# Fitting a minibinder to a Lactobacillus ferritin

A helix-borne tryptophan, offering both a broad aromatic face and a hydrogen-bond donor, is the landmark of this site on non-heme iron-containing ferritin from Lactobacillus. The structures and binding effects described here are predicted, not measured.

Target sequence: MEYPETKEKLNELVINLLHMHMIVRRHHWYMRGSQFLKFHPYLDDLMDELDDQIDGLAERLITIDGSPVATLREVVQLNKIPGEKGSWDFTNTQRLEKIISGYRYLDKLYEEALEASDKEGDYSTNDILTGFHTDLEKRLWMLTAELGQAPDIDA

Starting 78-residue minibinder: SEYAAQHGYLERRFNALETIEQTEAFLADAKALYKELDRALMNPGLPEDLFEEVPPIIDHVVLMIQAAKALLTQLKRQ

This is the structural model for those sequences.
Amino acid sequence: MEYPETKEKLNELVINLLHMHMIVRRHHWYMRGSQFLKFHPYLDDLMDELDDQIDGLAERLITIDGSPVATLREVVQLNKIPGEKGSWDFTNTQRLEKIISGYRYLDKLYEEALEASDKEGDYSTNDILTGFHTDLEKRLWMLTAELGQAPDIDA
Amino acid sequence: SEYAAQHGYLERRFNALETIEQTEAFLADAKALYKELDRALMNPGLPEDLFEEVPPIIDHVVLMIQAAKALLTQLKRQ
């Protein structure tokens, strides 16, 4: 099997990106209050970017003979990715902090996938991951700056 | 409910997807349902029982959309 560790990390990313998309969608639906007009459409932008990453990584998996279709069909059949429970009670600051936390986890998964693809010599996957990883870290910077916090990208 | 019926129909189609044409038609219809459900959740007049029913449905529709997008890419590369 060519690139076995890279394939494993790409599958892990696809599933967790999909989970993060579901989290953002919950906050988008339940968001109320201060700065709603600014943050609500911003969450749409986040969902679009997560979709682009899911699509690009699934396409790459197919290209290198991975099995994203089988993985995603199983998730659909079992409803295996738990939905984030919606809550009216979170402030918009709390919602953004939860999104930042999820993005920090994704950042760590991207770093693991970059390491795997570099180790296995999958340079094309590494290049794709670098682009998406850069986009994600820019969003982390923007999200933390919006809250008046340091990005802590290297933490 | 009407949303539950639409969801059930989409789910049966998802489980039977085989061709590019079927998958493209499914995606168009699934995305349309997603938009309808999303708009319903933003409507202050939505009955409480539907407000509780819709989020699990739209979650599953999103999962089906992502799986079907991957399937479409795979079918086009055959």
């Amino acid at each position: 099997m060519e690139y076995p560790e890279t394939k494993e990390k790409l599958n892990e990313l696809v599933i967790n990106l999909l989970h993060m998309h579901m989290i953002v969608r919950r906050h988008h639906w339940y968001m109320r209050g201060s700065q709603f007009l600014k943050f609500h459409p911003y969450l749409d932008d986040l969902m679009d970017e997560l979709d682009d990453q899911i699509d690009g990584l699934a396409e790459r998996l197919i290209t290198i003979d991975g099995s994203p279709v089988a993985t995603l069909r199983e998730v659909v059949q079992l409803n295996k990715i738990p939905g984030e429970k919606g809550s009216w009670d979170f402030t918009n600051t709390q919602r953004l902090e939860k999104i930042i936390s999820g993005y920090r986890y994704l950042d760590k998964l991207y770093e693991e996938a970059l390491e795997a693809s570099d180790k296995e010599g999958d340079y094309s996957t590494n290049d794709i991951l670098t682009g998406f990883h850069t986009d994600l870290e820019k969003r982390l910077w923007m999200l933390t700056a919006e809250l008046g916090q340091a990005p802590d990208i290297d933490a | 409910s009407e949303y539950a019926a639409q969801h059930g129909y989409l789910e049966r189609r998802f489980n039977a997807l085989e061709t590019i044409e079927q998958t493209e038609a499914f995606l168009a219809d699934a995305k349309a349902l997603y938009k309808e459900l999303d708009r319903a959740l933003m409507n202050p007049g939505l009955p409480e029982d539907l407000f509780e029913e819709v989020p699990p449905i739209i979650d599953h529709v999103v999962l089906m959309i992502q799986a079907a997008k991957a399937l479409l890419t795979q079918l086009k590369r055959q």

The binder's second and third helices meet that tryptophan, Trp29, and the third supplies most of the remaining interface. Each variant is built from and compared with the current lead, initially the starting design.

## F14S and L41Q

Do F14S and L41Q together weaken the predicted interaction?

Result: Yes, greatly. In the lead, Phe14 on helix 1 rests against target Arg73 and Val76, and Leu41 on helix 2 against target Trp29. The variant cannot be placed reliably on the target. Losing hydrophobic contact is a plausible cause, but neither mutation can be blamed individually.

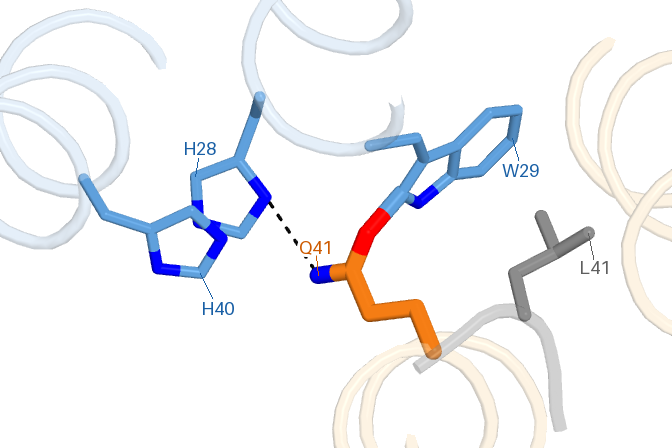
L41Q near target His28, Trp29 and His40, with the old side chain gray, the new one orange and target residues blue. Dashes in these pictures mark polar contacts in a single prediction; the text follows the consensus of the predictions, so the two can differ.

## L63K

With L63K, does the binder become less sticky toward the target?

Result: Yes, it is predicted to be far less sticky. Leu63 on helix 3 nestles among target Leu18, Met22, Val75 and Ile81. With lysine, no dependable binding arrangement emerges, probably because burying a charge in this greasy patch is costly.

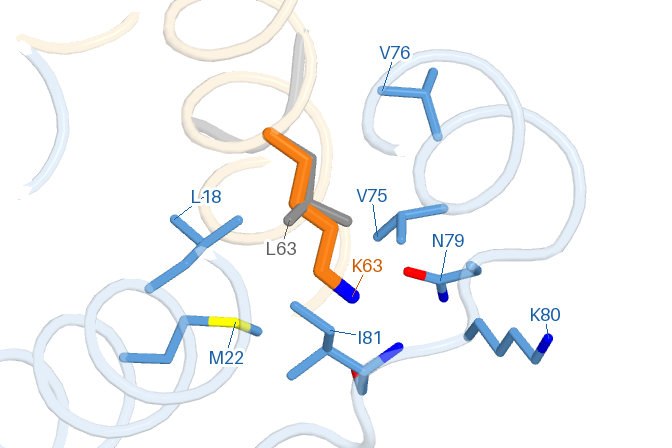
L63K laid onto the earlier design's pose, near target Leu18, Met22, Val75 and Ile81.

## E18S

Assume E18S is introduced. Is binding predicted to drop?

Result: No, it is predicted to stay about level. Neither glutamate nor serine at this binder loop position keeps a lasting contact with the target. The mutation is not carried forward.

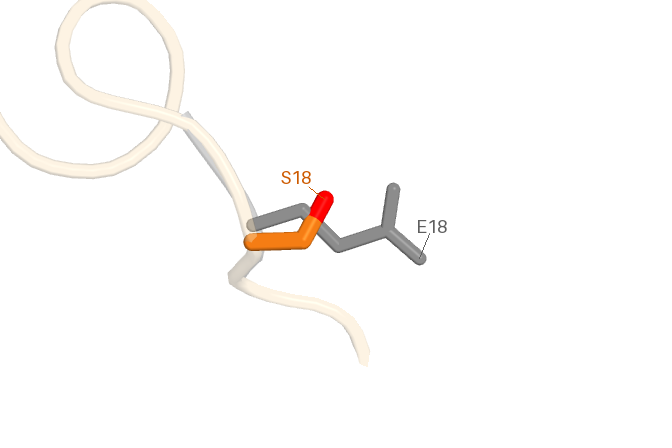
E18S, with no target residue close enough to draw.

## A67F

Would A67F bind any differently from the current lead?

Result: No, essentially no differently in the prediction. Alanine on helix 3 touches target Leu72, and phenylalanine also reaches Val69 and Arg73. Binder Met64 loses contact with target Val76, however, which may offset the gain. Ala67 stays.

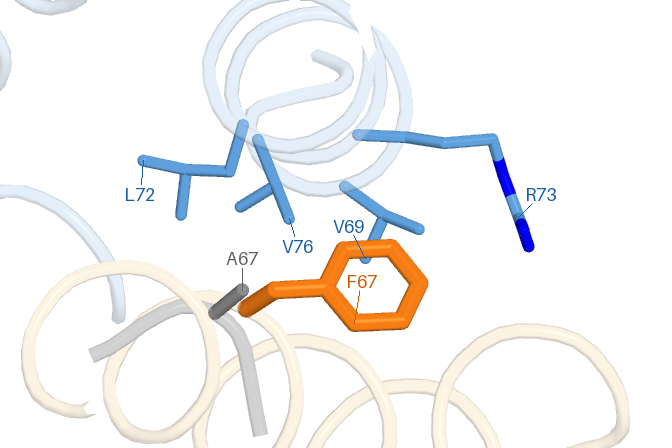
A67F with target Val69, Leu72, Arg73 and Val76.

## R77H

Does R77H make this a weaker binder?

Result: No, predicted binding is about unchanged. Arg77 on helix 3 forms a salt bridge with target Glu59 and a hydrogen bond to Thr63, whereas histidine only grazes them. These bonds apparently contribute little net stability. Arg77 stays.

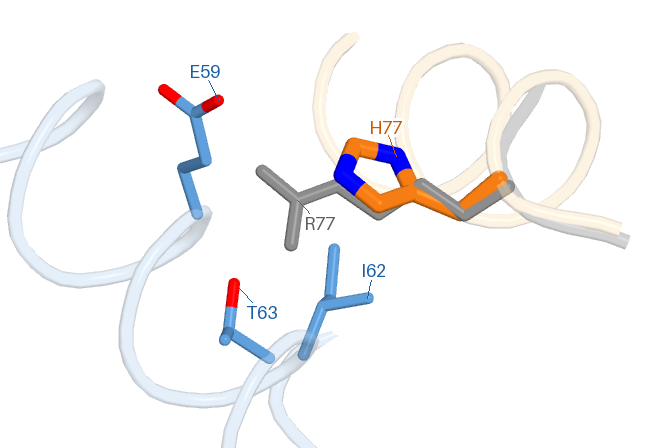
R77H with target Glu59, Ile62 and Thr63.

## Q74K

Does Q74K weaken the interaction with the target?

Result: Yes, the modelled interaction weakens. Gln74 on helix 3 lies against target Ile62 and Val69. Lysine holds no persistent contact, and the binder adopts a different pose. A charge may suit these hydrophobic neighbours poorly.

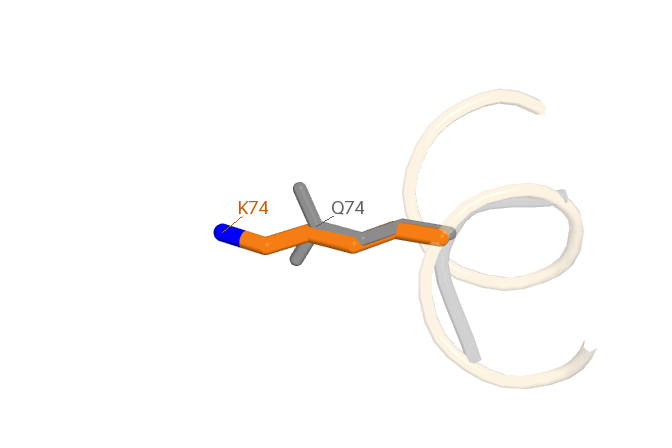
Q74K, with the old binder laid onto the new pose and no target residue close enough to draw.

## Q66H

With Q66H, does the binder become less sticky?

Result: No, it is predicted to become much stickier. Gln66 on helix 3 touches target Leu18 and hydrogen-bonds to Asp51. Histidine keeps these contacts, presses against target Asp51 and Ile54, and adds a hydrogen bond to Asp55. Its flat, polar ring seems well matched to a spot that is both hydrophobic and acidic. This variant becomes the current lead.

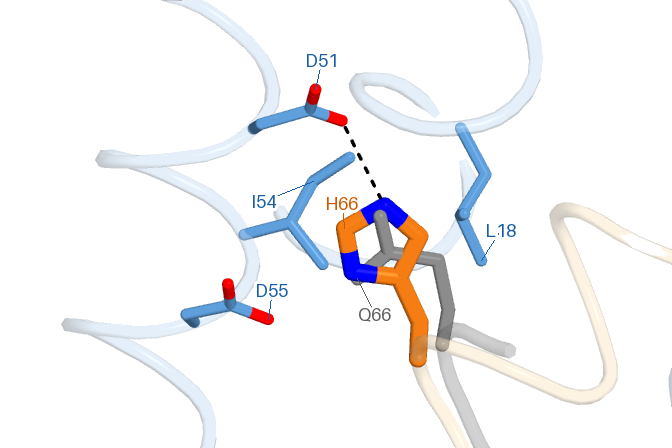
Q66H with target Leu18, Asp51, Ile54 and Asp55.

## L17I and H66N

Assume L17I and H66N are introduced. Is binding predicted to drop?

Result: Yes, it is predicted to drop. Binder loop position 17 only brushes target Arg73 with either side chain. Asn66 still touches target Leu18 but loses histidine's contacts with Asp51, Ile54 and Asp55. That loss could explain the drop, although the paired mutations leave the cause unresolved.

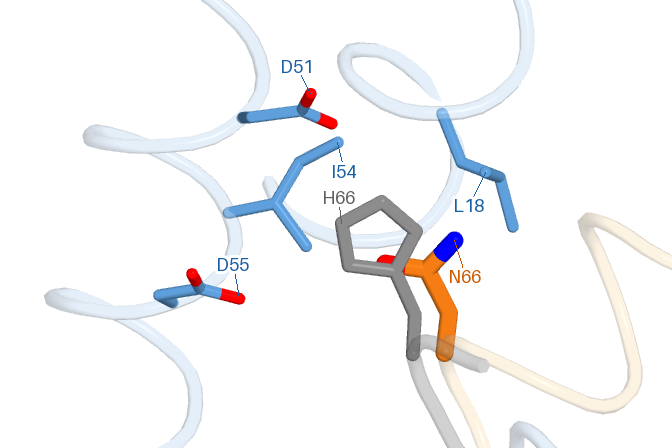
H66N with target Leu18, Asp51, Ile54 and Asp55.

## H60L

Would H60L bind any differently from the current lead?

Result: Yes, it is expected to bind more weakly. His60 on helix 3 contacts target Val76 and Asn79 and hydrogen-bonds to the Val76 backbone. Leucine's side chain cannot make that bond and merely skims Asn79. Contacts gained elsewhere apparently do not compensate.

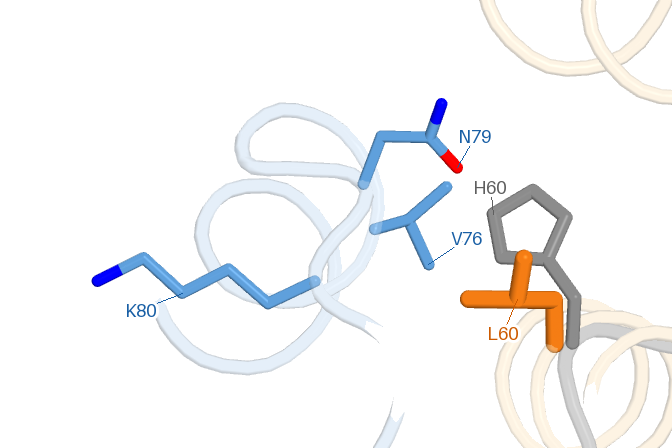
H60L with target Val76, Asn79 and Lys80.

## H66M

Does H66M make this a weaker binder?

Result: Yes, it is predicted to be weaker. Methionine preserves the packing against target Leu18, Asp51 and Ile54, but not the hydrogen bonds to Asp51 and Asp55. Filling the space therefore seems insufficient, though other contacts also change, with binder Asp38 losing its bond to target Trp29.

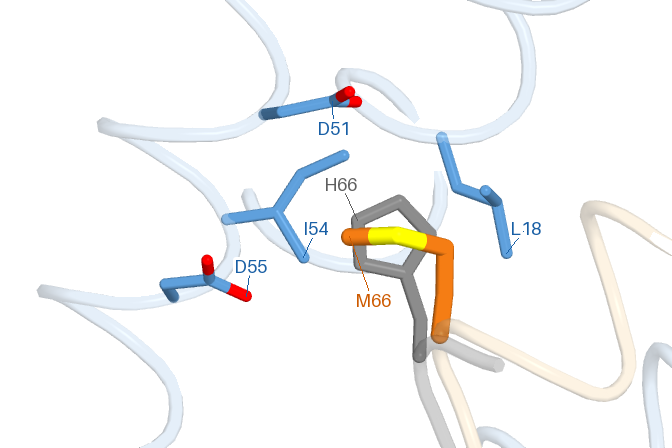
H66M with target Leu18, Asp51, Ile54 and Asp55.

## F14I

Does F14I weaken the interaction?

Result: Yes, the computed interaction weakens. In the current lead, Phe14 reaches from helix 1 to target Val76. Isoleucine makes no lasting contact, and binder Leu63 loses touch with target Ile81. Reach probably matters here as well as hydrophobicity.

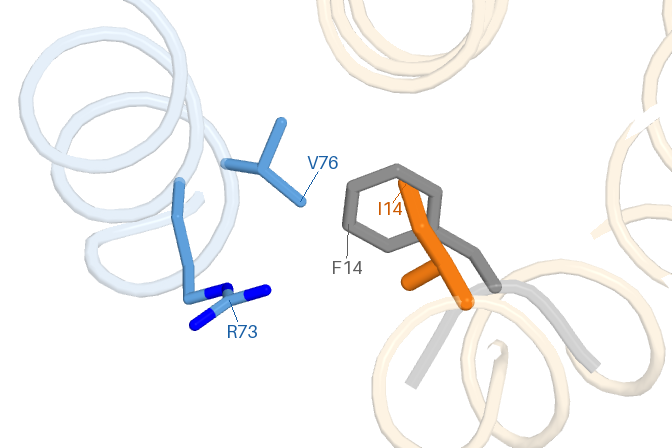
F14I with target Arg73 and Val76.

## V62E

With V62E, does the binder become less sticky?

Result: Yes, far less sticky in the prediction. Val62 on helix 3 leans on target Arg25. Glutamate hydrogen-bonds to target His21 but brings its negative charge close to Asp51. The binder shifts, and its Asp59 loses the salt bridge to target Arg25. Charge repulsion is a likely cause.

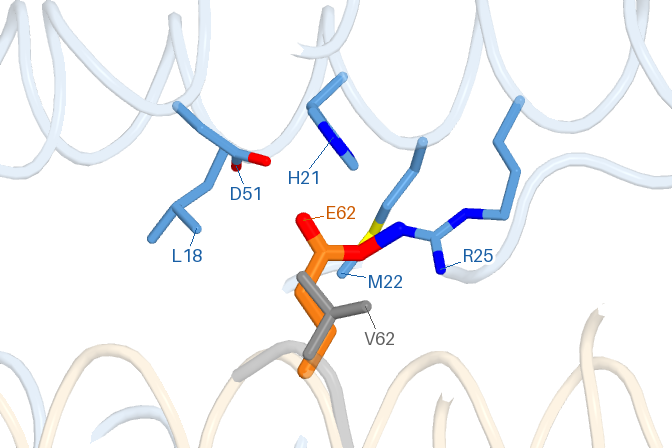
V62E with target His21, Arg25 and Asp51.

## D38L

Assume D38L is introduced. Is binding predicted to drop?

Result: Yes, it is predicted to drop sharply. Asp38 on helix 2 accepts a hydrogen bond from target Trp29. Leucine hardly meets the ring, and binder Pro55 and Ile58 lose contact with it too. The aspartate may help align this part of the interface.

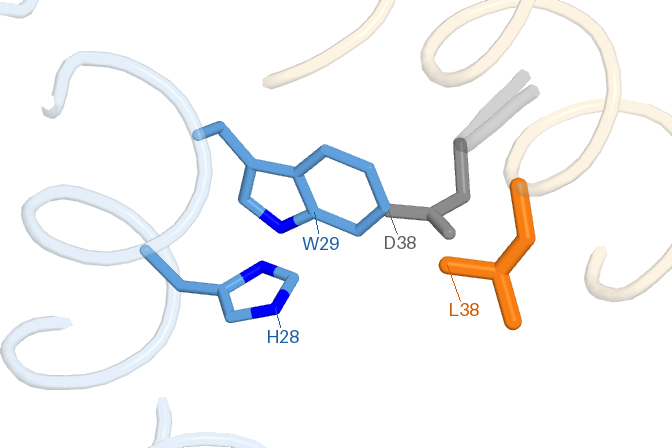
D38L with target His28 and Trp29.

## H66S

Would H66S bind any differently from the current lead?

Result: Yes, it is expected to bind much more weakly. Of histidine's target partners, serine retains only Leu18, and it is probably too short to bridge Asp51 and Asp55. The pose moves, separating binder Asp59 and Val62 from target Arg25, and binder His60 from target Asn79.

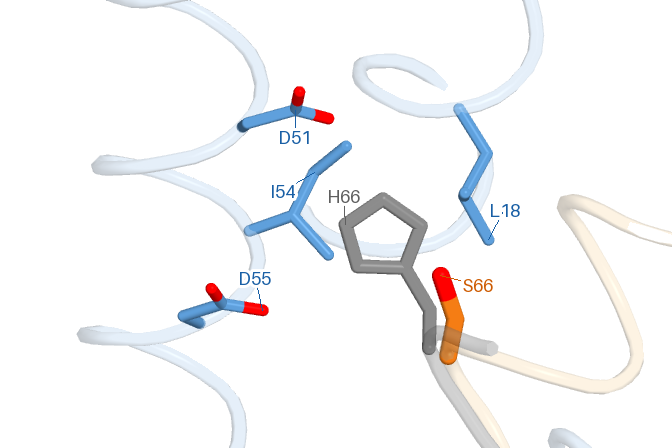
H66S with target Leu18, Asp51, Ile54 and Asp55.

## V62Y

Does V62Y make this a weaker binder?

Result: No, it is predicted to be a stronger one. Where valine touches target Arg25, tyrosine lies against Leu18, His21 and Met22 and hydrogen-bonds to His21 and Asp51. Its ring adds surface, and its neutral hydroxyl plausibly suits Asp51 where glutamate's charge does not. Binder Tyr34 also gains a hydrogen bond to target Arg25. V62Y joins Q66H in the current lead.

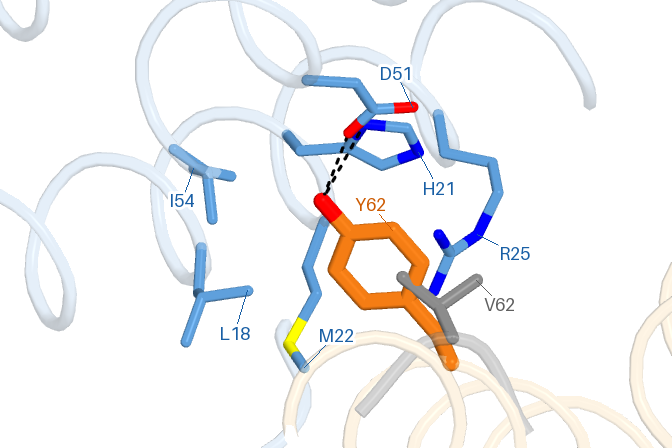
V62Y with target Leu18, His21, Met22, Arg25 and Asp51.

## M42T and D59Q

Do M42T and D59Q together weaken the interaction?

Result: Yes, the predicted interaction weakens. On helix 2, Met42 contacts target His28, while threonine only grazes Trp29. On helix 3, Gln59 touches target Met22 and Ile81 but lacks aspartate's salt bridges to Arg25 and Arg26. Lost packing, lost charge pairing or both could be responsible.

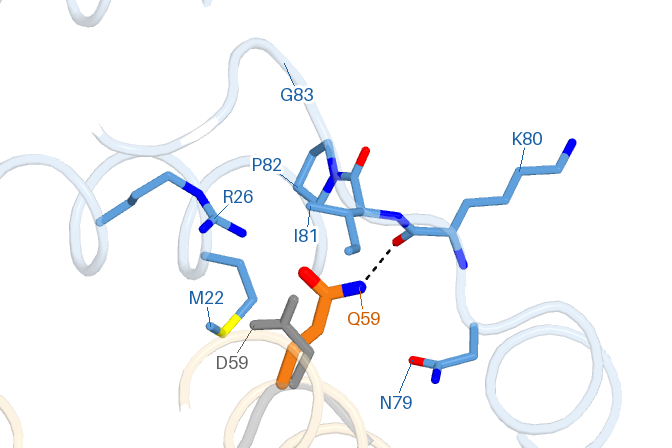
D59Q with target Met22, Arg26 and Ile81.

## M64L

With M64L, does the binder become less sticky?

Result: No, it is predicted to be about equally sticky. Both side chains rest on target Val76 from helix 3, suggesting that either hydrophobic shape serves. Met64 stays.

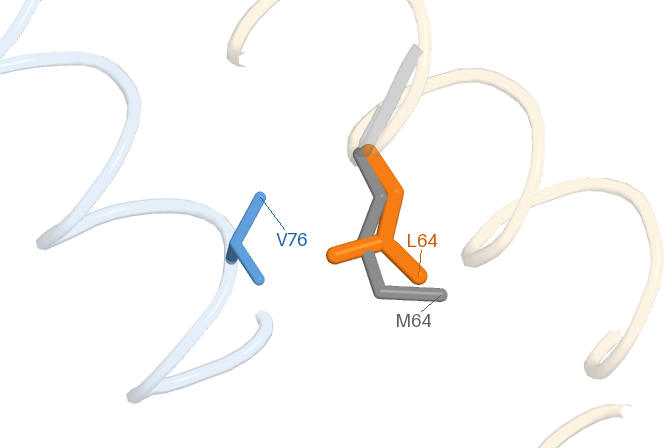
M64L with target Val76.

## Y62T

Assume Y62T is introduced. Is binding predicted to drop?

Result: Yes, it is predicted to drop. Threonine hydrogen-bonds to target Arg25 but gives up tyrosine's contacts with Leu18, His21, Met22 and Asp51. Like valine, it probably lacks the reach. Binder Asp38 also loses its bond to target Trp29.

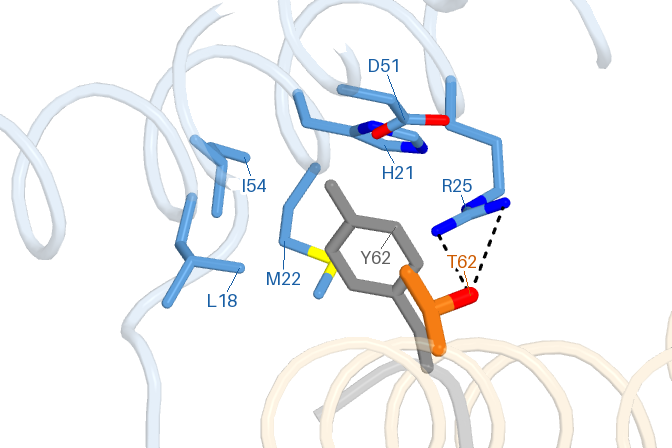
Y62T with target Leu18, His21, Met22, Arg25 and Asp51.

## Y34D and P55Q

Would a variant with Y34D and P55Q bind any differently from the current lead?

Result: Yes, it is expected to bind more strongly. On helix 2, Asp34 trades tyrosine's hydrogen bonds to target His21 and Arg25 for a salt bridge with Arg25. On helix 3, Gln55 keeps proline's contact with target Trp29 and adds packing and a hydrogen bond to Tyr30. Either mutation could account for the gain, and both are carried forward.

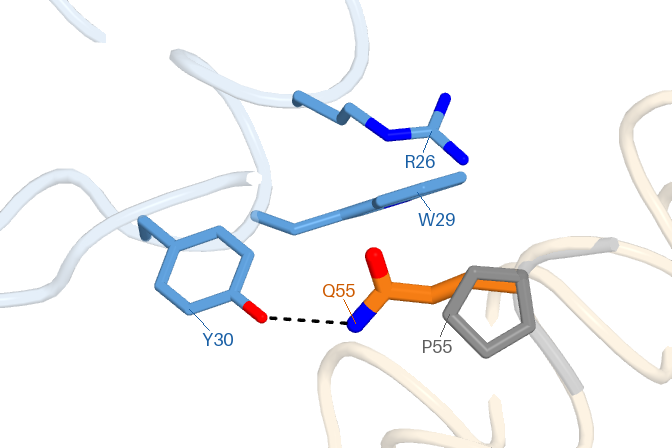
P55Q with target Arg26, Trp29 and Tyr30.

## Y34D, P55Q, V62Y and Q66H together

The best design overall carries these four mutations. Its interface is modelled with confidence, and it is predicted to bind far better than the starting design.

Final sequence: SEYAAQHGYLERRFNALETIEQTEAFLADAKALDKELDRALMNPGLPEDLFEEVQPIIDHVYLMIHAAKALLTQLKRQ

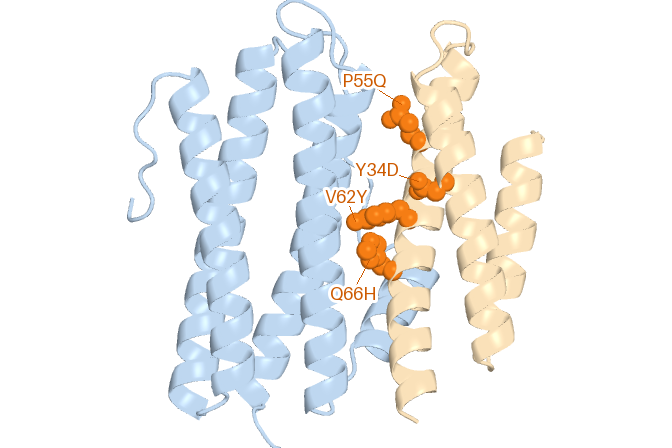
The final complex, with the target pale blue, the binder pale orange and side chains that differ from the start as orange spheres.

## What this target wants from a binder

The predictions favor rings that both pack and hydrogen-bond near target Leu18 and Asp51: tyrosine at binder position 62 and histidine at 66. Around target Trp29, they favor a hydrogen-bond acceptor at binder position 38, accompanied by hydrophobic Leu41, Phe51 and Ile58. Near target Val75 and Val76, they favor the binder's nonpolar Leu63, long-reaching Phe14 and hydrogen-bonding His60.

Aspartates at binder positions 34 and 59, facing target Arg25 and Arg26, also look favorable, as does glutamine at 55, but their support comes only from paired mutations. Binder positions 18, 64, 67 and 77 tolerate the replacements tried.

The predictions argue against lysine at binder positions 63 and 74, a negative charge at 62, small side chains at 62 and 66, and nonpolar replacements that remove the hydrogen bonds at 38, 60 and 66.